# Reading a nanobody interface on the OCP N-terminal domain

The target is an OCP N-terminal domain-containing protein from Nostocales: MTYTVDETTRPALERFQRFDVDTQLALLWYGYLDLKPQLNPAPPNSVDTPARAVFDHIQDLSQQEQLQAQRDLIKGGSGEINRGYNALSPNAKLEVWLLLAQGMENGTIIPMPSDYQLPNGTEEFTAQVKKLEFDQRLNFMLTAVQAMG

The starting binder is a nanobody of 124 residues: QVQLQESGGGLVQPGGSLRLSCAASGFTFSDYAMSWVRQAPGEGREWVSGIYAGGGGTDYADSVKGRFTIARDNVKNTLYLLMDSLKSDDTAVYYCAKGLFSGIILSGKGFDSWGQGTQVTVSS

Predicted structure:
């Protein structure tokens, strides 16, 4: 099955973009969990790429600054991290978010709060996304992160 | 346009060896993780091995560890699979696959381009 951009992801993208920033962050985390069983990261410090460089810049911040950097990526901004992200290819942009989510799991990036609950009003969106095929869900994520920065 | 062309397959006896090659063009080869994926008759595609961008590391399916070696030549834009101690279970079409990422491999689905494949047949 080939990866394609199609019209089935556009309504999901438009709905996603109307959620507030912190809801978008949480939904990206759940998207990572969907991909996680198939992810094989390189060994630490074994790959030096533009996506890794953006991630490393965020990782070097305090945890509260890490959270704000992620919010600023979603909202758009003019800081150094945003400029680095905006220079990335679409695939590299998603790679940044996958690296961030892995960091949330291992504690190097501010983790998801243990008591977090998605707001009411996300249920229809999550049901819509669950009906998509895997390649459509991946296309949705690539398109969503491309719009960020 | 991304192009991947596999070669080096053939008929070999059990215990034998083969070297597969994949010539890549149409993208910056060194920026992407690359994989070998195989498909035996009547079966789904099975990820065999991957190599991260910049030669940063390799990974293998349990079924081939210790027998297969993946390598890349970023100057010649070529991916290799050195297969030793071949078994009848290794009979398959072997595909070169371009990953989406540089430092992450999605072993099940995360390939955006494929070659045409090269047949490897292990038979006495």
């Amino acid at each position: 099955m080939t990866y394609t951009v199609d019209e089935t992801t556009r309504p999901a993208l438009e709905r996603f973009q109307r959620f507030d920033v912190d809801t978008q962050l949480a939904l990206l985390w759940y998207g990572y969990l969907d991909l996680k069983p198939q992810l094989n990261p390189a060994p630490p410090n074994s790959v030096d790429t533009p996506a890794r460089a953006v991630f490393d810049h965020i990782q070097d911040l305090s945890q509260q600054e890490q959270l704000q950097a992620q919010r600023d990526l979603i909202k758009g901004g003019s800081g150094e991290i945003n400029r680095g992200y905006n220079a990335l290819s679409p695939n590299a942009k998603l790679e940044v978010w996958l690296l961030l989510a892995q960091g949330m799991e291992n504690g190097t990036i501010i983790p998801m709060p243990s008591d977090y609950q998605l707001p009411n009003g996300t249920e229809e969106f999550t049901a819509q996304v669950k009906k998509l095929e895997f390649d459509q869900r991946l296309n949705f994520m690539l398109t969503a992160v491309q719009a960020m920065g | 346009q991304v192009q991947l062309q596999e070669s080096g397959g053939g008929l070999v006896q059990p215990g034998g060896s083969l070297r597969l090659s994949c010539a890549a063009s149409g993208f910056t080869f060194s920026d992407y993780a690359m994989s070998w994926v195989r498909q035996a008759p009547g079966e789904g595609r099975e990820w065999v091995s991957g190599i991260y961008a910049g030669g940063g590391g390799t990974d293998y399916a349990d079924s081939v560890k210790g027998r297969f070696t993946i390598a890349r030549d970023n100057v010649k834009n070529t991916l290799y699979l050195l297969m030793d101690s071949l078994k009848s279970d290794d009979t398959a079409v072997y595909y070169c696959a371009k990953g989406l990422f540089s430092g992450i491999i999605l072993s099940g689905k995360g390939f955006d381009s494929w070659g045409q494949g090269t047949q490897v047949t292990v038979s006495s």

Numbering is sequential along each chain and follows no antibody scheme. Every structure and outcome here reflects a computed view of the interface, not a laboratory measurement.

The site combines a short target strand, L39 to P41, the loop after it, and a helical surface that includes N91, E95, L98 and L138. The binder's CDR3 lies across these helices and pairs its backbone with target Q38, N40 and A42, while Y52 of CDR2 rests against the strand and loop.

Each variant is built from, and compared with, the reference: the best design so far, initially the starting nanobody.

## CDR3 and its surroundings

A first look at F to Y at position 101: predicted binding seems to suffer greatly. In the reference, binder F101 sits among target N91, L94, E95 and L98, whereas the variant has no reliable placement. Tyrosine adds only a hydroxyl, which suggests that this niche lacks either the room or a hydrogen-bond partner for it. F101 stays.

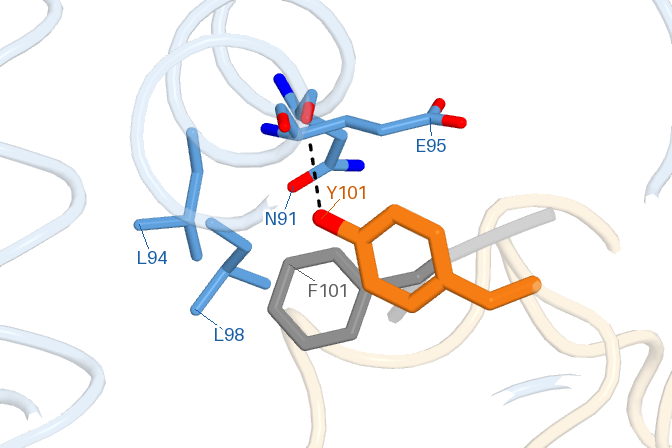
F to Y at position 101 beside target N91, L94, E95 and L98, with the old side chain gray, the new one orange and target residues blue. The close-ups each come from a single predicted structure, whose polar contacts are dashed; only those that persist from model to model count as bonds in the text.

The variant with S to G at position 102 and G to N at position 103 is a far worse predicted binder than the reference. Binder S102 normally touches target T49 and hydrogen-bonds to E95, while the backbone of binder G103 bonds to target A42 and E95. No convincing complex forms after the changes. Either could be responsible, and both are dropped.

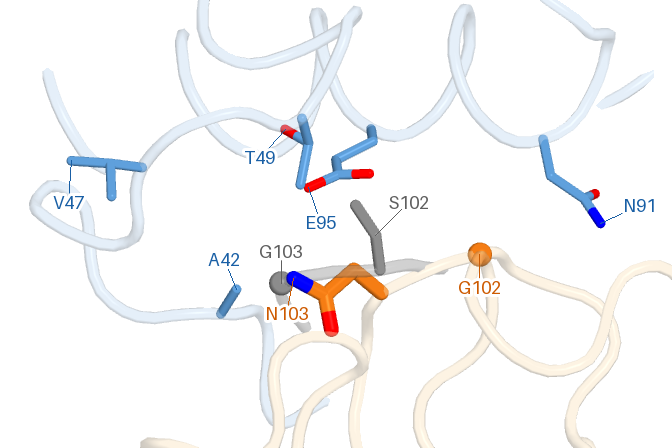
S to G at position 102 and G to N at position 103, with target A42, T49 and E95.

With G to A at position 110, the binder may well hold the target more tightly, according to the prediction. Glycine has no lasting contact here, but alanine brushes target F134 and L138, and binder I104 gains contact with target P41. The methyl group may extend the hydrophobic contact or stiffen the loop. This variant becomes the reference.

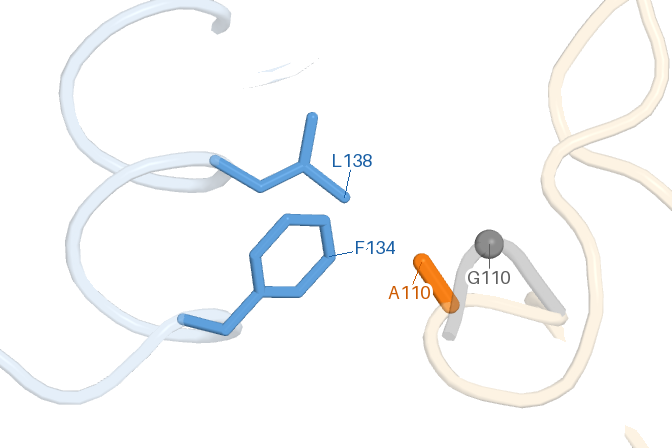
G to A at position 110, with target F134 and L138.

With A to I at position 53 and D to A at position 112, the binder likely ranks far below the reference in predicted binding. Binder A53 only grazes target V47 and T49, as binder D112 does target M1 and Y3, yet the variant cannot be placed with confidence. Such light contacts do not explain the loss, and neither change is kept.

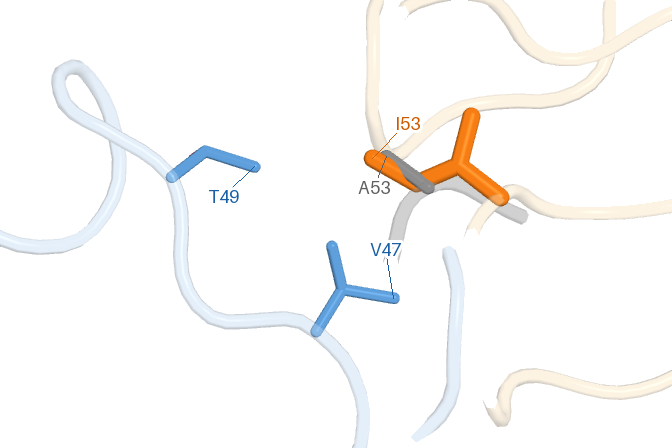
A to I at position 53, with target V47 and T49.

## The CDR3 tip

Here's the takeaway for G to E at position 103: predicted binding improves. The backbone bonds to target A42 and E95 survive, and the new side chain lies against target V47 and L99 and forms a salt bridge with target R52. These gains apparently outweigh the nearby negative charge of target E95 and the lost contact between binder I104 and target P41. E103 is carried forward.

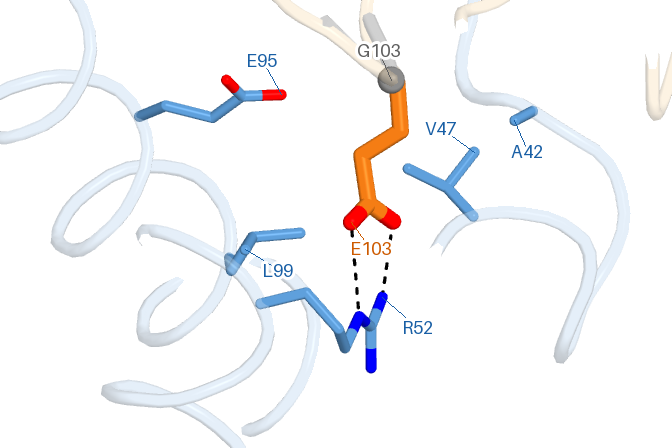
G to E at position 103, with target A42, V47, R52, E95 and L99.

A quick pass on E to N at position 103: it seems to hurt predicted binding. Asparagine contacts target S46 and V47, but gives up the salt bridge to R52 and the backbone bond to A42. Binder Y52 also loses contacts with target N40 and P41, although binder D59 and I104 gain some of their own. The shorter, neutral side chain appears to settle the interface less favorably, so E103 stays.

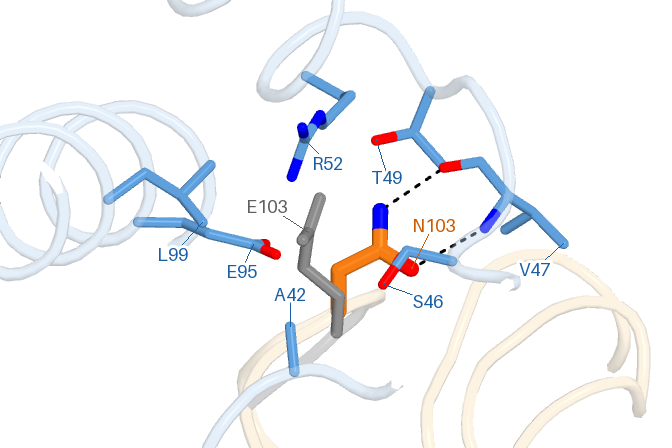
E to N at position 103, with target A42, S46, V47 and R52.

Against this target, the variant with I to R at position 104 is modelled as a much poorer binder than the reference. Binder I104 nestles against target L39 and L98, linking strand and helix. With arginine, no dependable binding geometry emerges, plausibly because a long, charged side chain is costly to bury between leucines. The change is discarded.

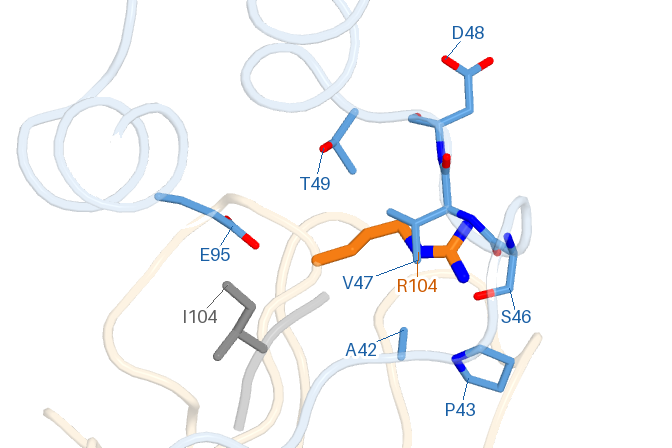
I to R at position 104, laid onto the earlier design's pose, with target A42, S46, D48 and E95.

## CDR1 and the central contacts

With Y to V at position 32, the binder may well grip the target more firmly in the model. Binder Y32, in CDR1, only skims target S89, and valine makes no persistent contact at all. The contacts therefore offer no clear reason for the gain. V32 joins the reference.

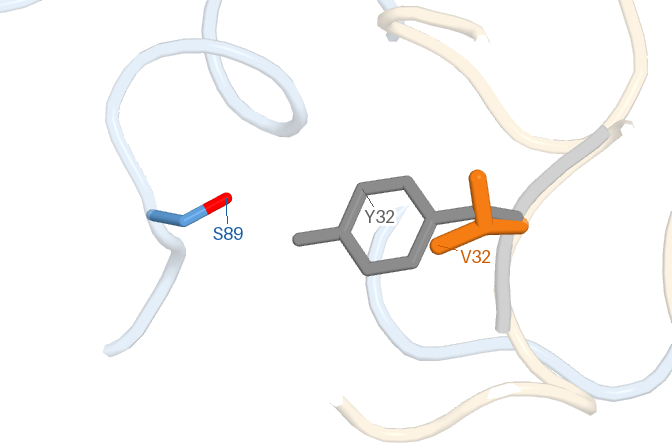
Y to V at position 32, with target S89.

With F to M at position 101 and S to D at position 107, the binder is expected to rank far below the reference. Methionine keeps target E95 and L98 but loses N91 and L94. Aspartate retains the backbone pairing with target Q38, while binder L106 loses its contact there. Poorer filling of the phenylalanine niche is plausible, but the new charge may also contribute. Both changes are dropped.

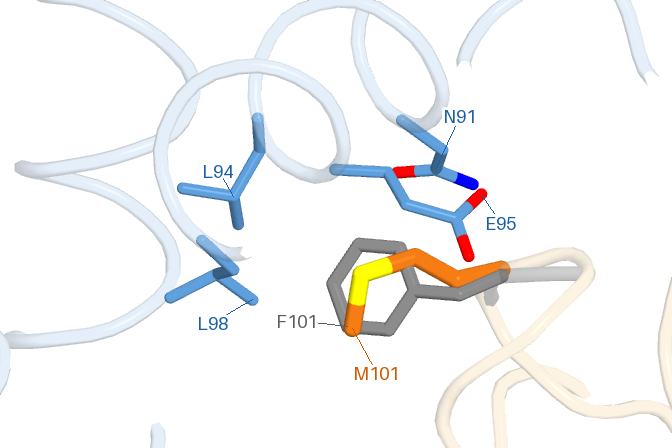
F to M at position 101, with target N91, L94, E95 and L98.

The takeaway for E to V at position 103 is that predicted binding deteriorates sharply. The variant finds no well-defined position on the target. Valine cannot replace the salt bridge to target R52, and its branching near the backbone may disturb the bonds to target A42 and E95. The reference keeps glutamate.

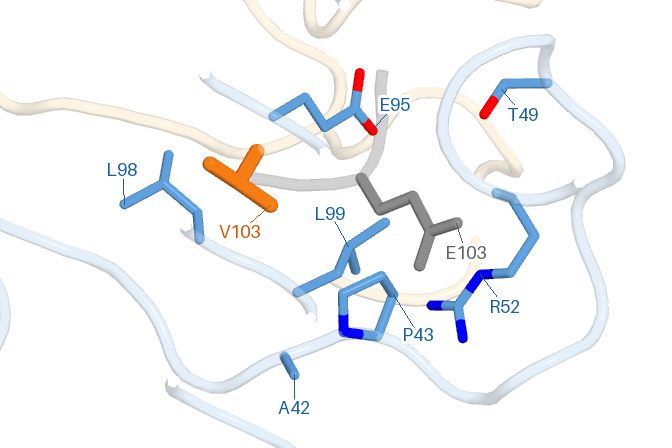
E to V at position 103, with target A42, R52, E95 and L99.

A quick look at E to Q at position 103 with I to L at position 105: the pair seems to weaken computed binding. Both positions keep their backbone bonds, 103 to target A42 and E95, and 105 to target N40. However, glutamine loses target R52 and V47, and binder L106 loses target L138. The missing charge is a reasonable suspect, although the leucine's effect cannot be separated from it. Neither change is kept.

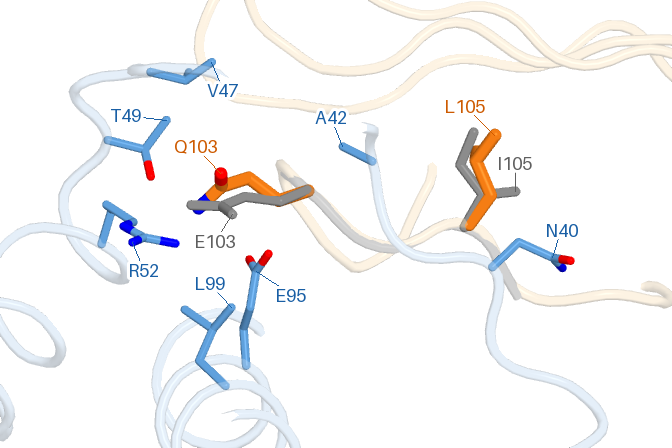
E to Q at position 103 and I to L at position 105, with target N40, A42, R52 and E95.

## Along the target strand and loop

The variant with Y to L at position 52 is predicted to be a far worse binder than the reference. Binder Y52 lies along target N40 to P43 and hydrogen-bonds to the backbone of N40 and P41. Leucine has neither the flat ring nor the hydroxyl, which may be why its complex remains uncertain. Y52 stays.

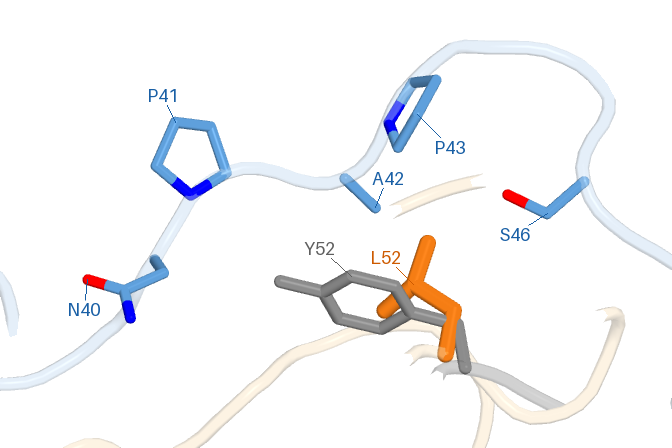
Y to L at position 52, with target N40, P41, A42 and P43.

With E to I at position 103, the binder may well hold the target far less tightly, by this prediction. As with valine, no reliable arrangement appears. Isoleucine is also branched near the backbone and cannot pair with target R52, so extra hydrophobic surface seems no substitute for glutamate's shape and charge. The reference is unchanged.

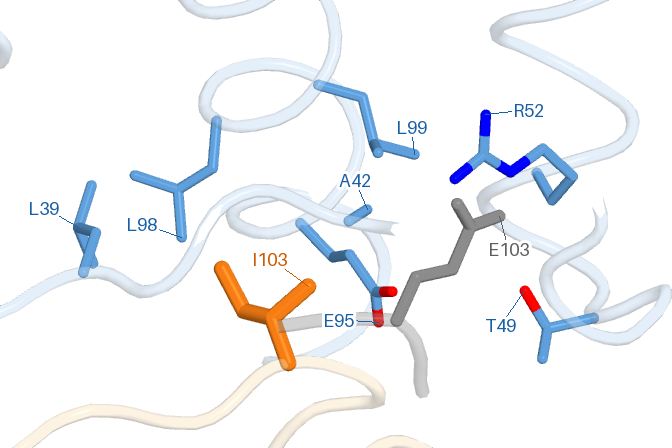
E to I at position 103, with target A42, R52, E95 and L99.

With L to G at position 106 and F to I at position 111, the binder likely falls far below the reference in computed affinity. Binder L106 rests on target Q38, L39 and L138, whereas glycine scarcely reaches Q38. Position 111 gains only a faint contact with target Y3, and binder F101 loses target N91. Lost leucine packing could explain this, as could altered support for the loop at 111. Both changes are discarded.

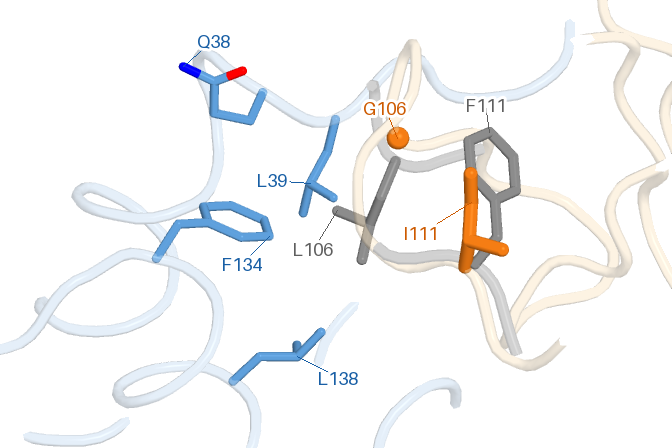
L to G at position 106 and F to I at position 111, with target Q38, L39, F134 and L138.

## The helical face

Here's the takeaway for S to W at position 102: modelled binding deteriorates severely. The small serine fits against target T49 and hydrogen-bonds to E95, while the tryptophan variant yields no trustworthy complex. Its large ring system probably cannot fit the space or reproduce those bonds. S102 stays.

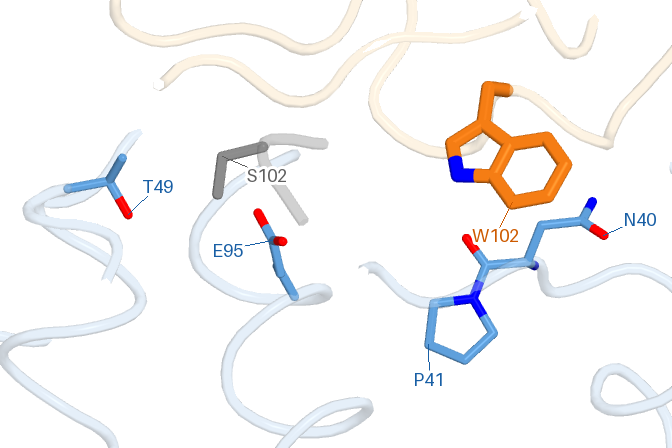
S to W at position 102, laid onto the earlier design's pose, with target N40, P41, T49 and E95.

A quick pass on L to Y at position 100 with K to Y at position 109: the pair seems to help predicted binding. Binder Y100 keeps target N91 and L138, leaves Y3 and reaches L142. Position 109 has no stable contact in either the reference or the variant.

Elsewhere, binder D31 meets target P50 and binder D112 bonds to target N91, while binder Y52 and L106 lose packing against target N40 and L39, respectively. The contacts point toward position 100, but neither change is tested alone. Both enter the reference.

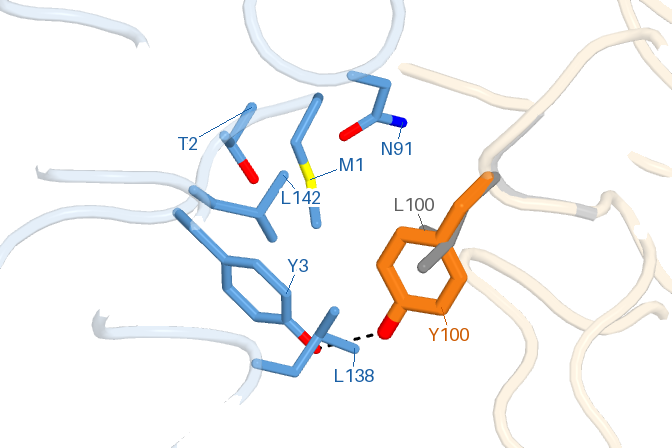
L to Y at position 100, with target Y3, N91, L138 and L142.

The variant with Y to Q at position 52 and F to L at position 101 is computed to be a much weaker binder than the reference. Glutamine touches target P43 in place of N40, P41 and A42, and leucine retains only target E95. Binder S102 loses hydrogen bonds to target T49 and E95, and binder D31 leaves target P50. New contacts from binder D59 and I104 apparently cannot compensate. Losing either ring could account for the decline, and both are retained.

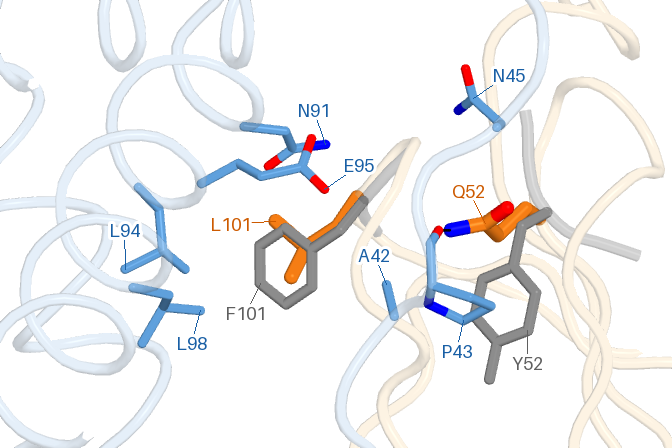
Y to Q at position 52 and F to L at position 101, with target A42, P43, L94, E95 and L98.

With F to K at position 101, the binder may well attach far more weakly, the prediction suggests. Lysine could in principle pair with target E95, yet no credible bound structure results. A flexible, charged chain probably cannot replace a ring against target L94 and L98. F101 stays.

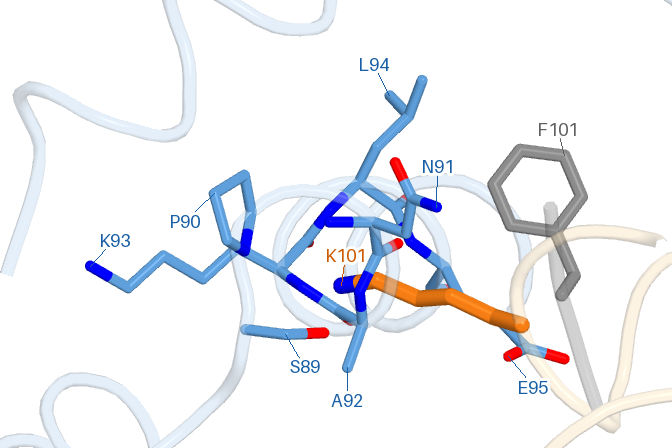
F to K at position 101, laid onto the earlier design's pose, with target N91, L94 and E95.

## The whole interface

The best design overall carries Y to V at position 32, L to Y at position 100, G to E at position 103, K to Y at position 109 and G to A at position 110. It is predicted to bind far better than the starting nanobody, and its interface is modelled with confidence.

Its sequence is: QVQLQESGGGLVQPGGSLRLSCAASGFTFSDVAMSWVRQAPGEGREWVSGIYAGGGGTDYADSVKGRFTIARDNVKNTLYLLMDSLKSDDTAVYYCAKGYFSEIILSGYAFDSWGQGTQVTVSS

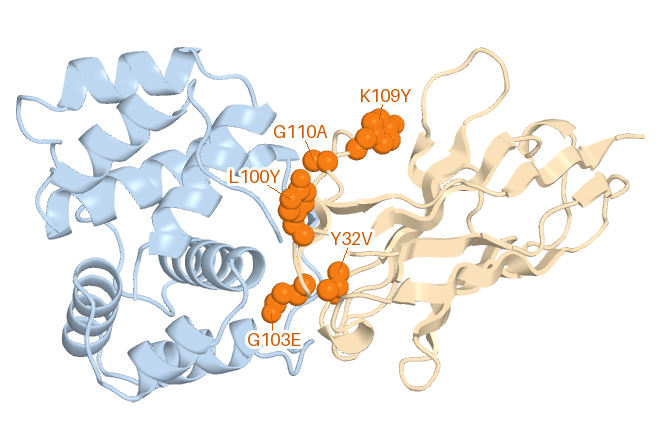
The final complex, with the target pale blue, the binder pale orange and the side chains that differ from the start as orange spheres.

The predictions favor a CDR3 whose backbone, at positions 103, 105 and 107, pairs with target A42, N40 and Q38. Around that frame they favor hydrophobic packing: binder F101 against target L94 and L98, binder I104 against target L39 and L98, and probably binder L106 against target L138. A small alanine at 110 suits the edge by target F134.

The favored polar contacts come from a small serine at 102 beside target T49 and E95, a glutamate at 103 reaching target R52, and a tyrosine at binder position 52 along the target strand. Binder V32 is favored for unclear reasons, and Y100 and Y109 are supported only as a pair.

The predictions argue against a hydroxyl or positive charge at binder position 101, great bulk at 102, valine or isoleucine at 103, and arginine at 104. Designs with a neutral amide at 103 also trail those with glutamate, and every variant that removes the aromatic ring at 52 or 101 is expected to bind far more weakly.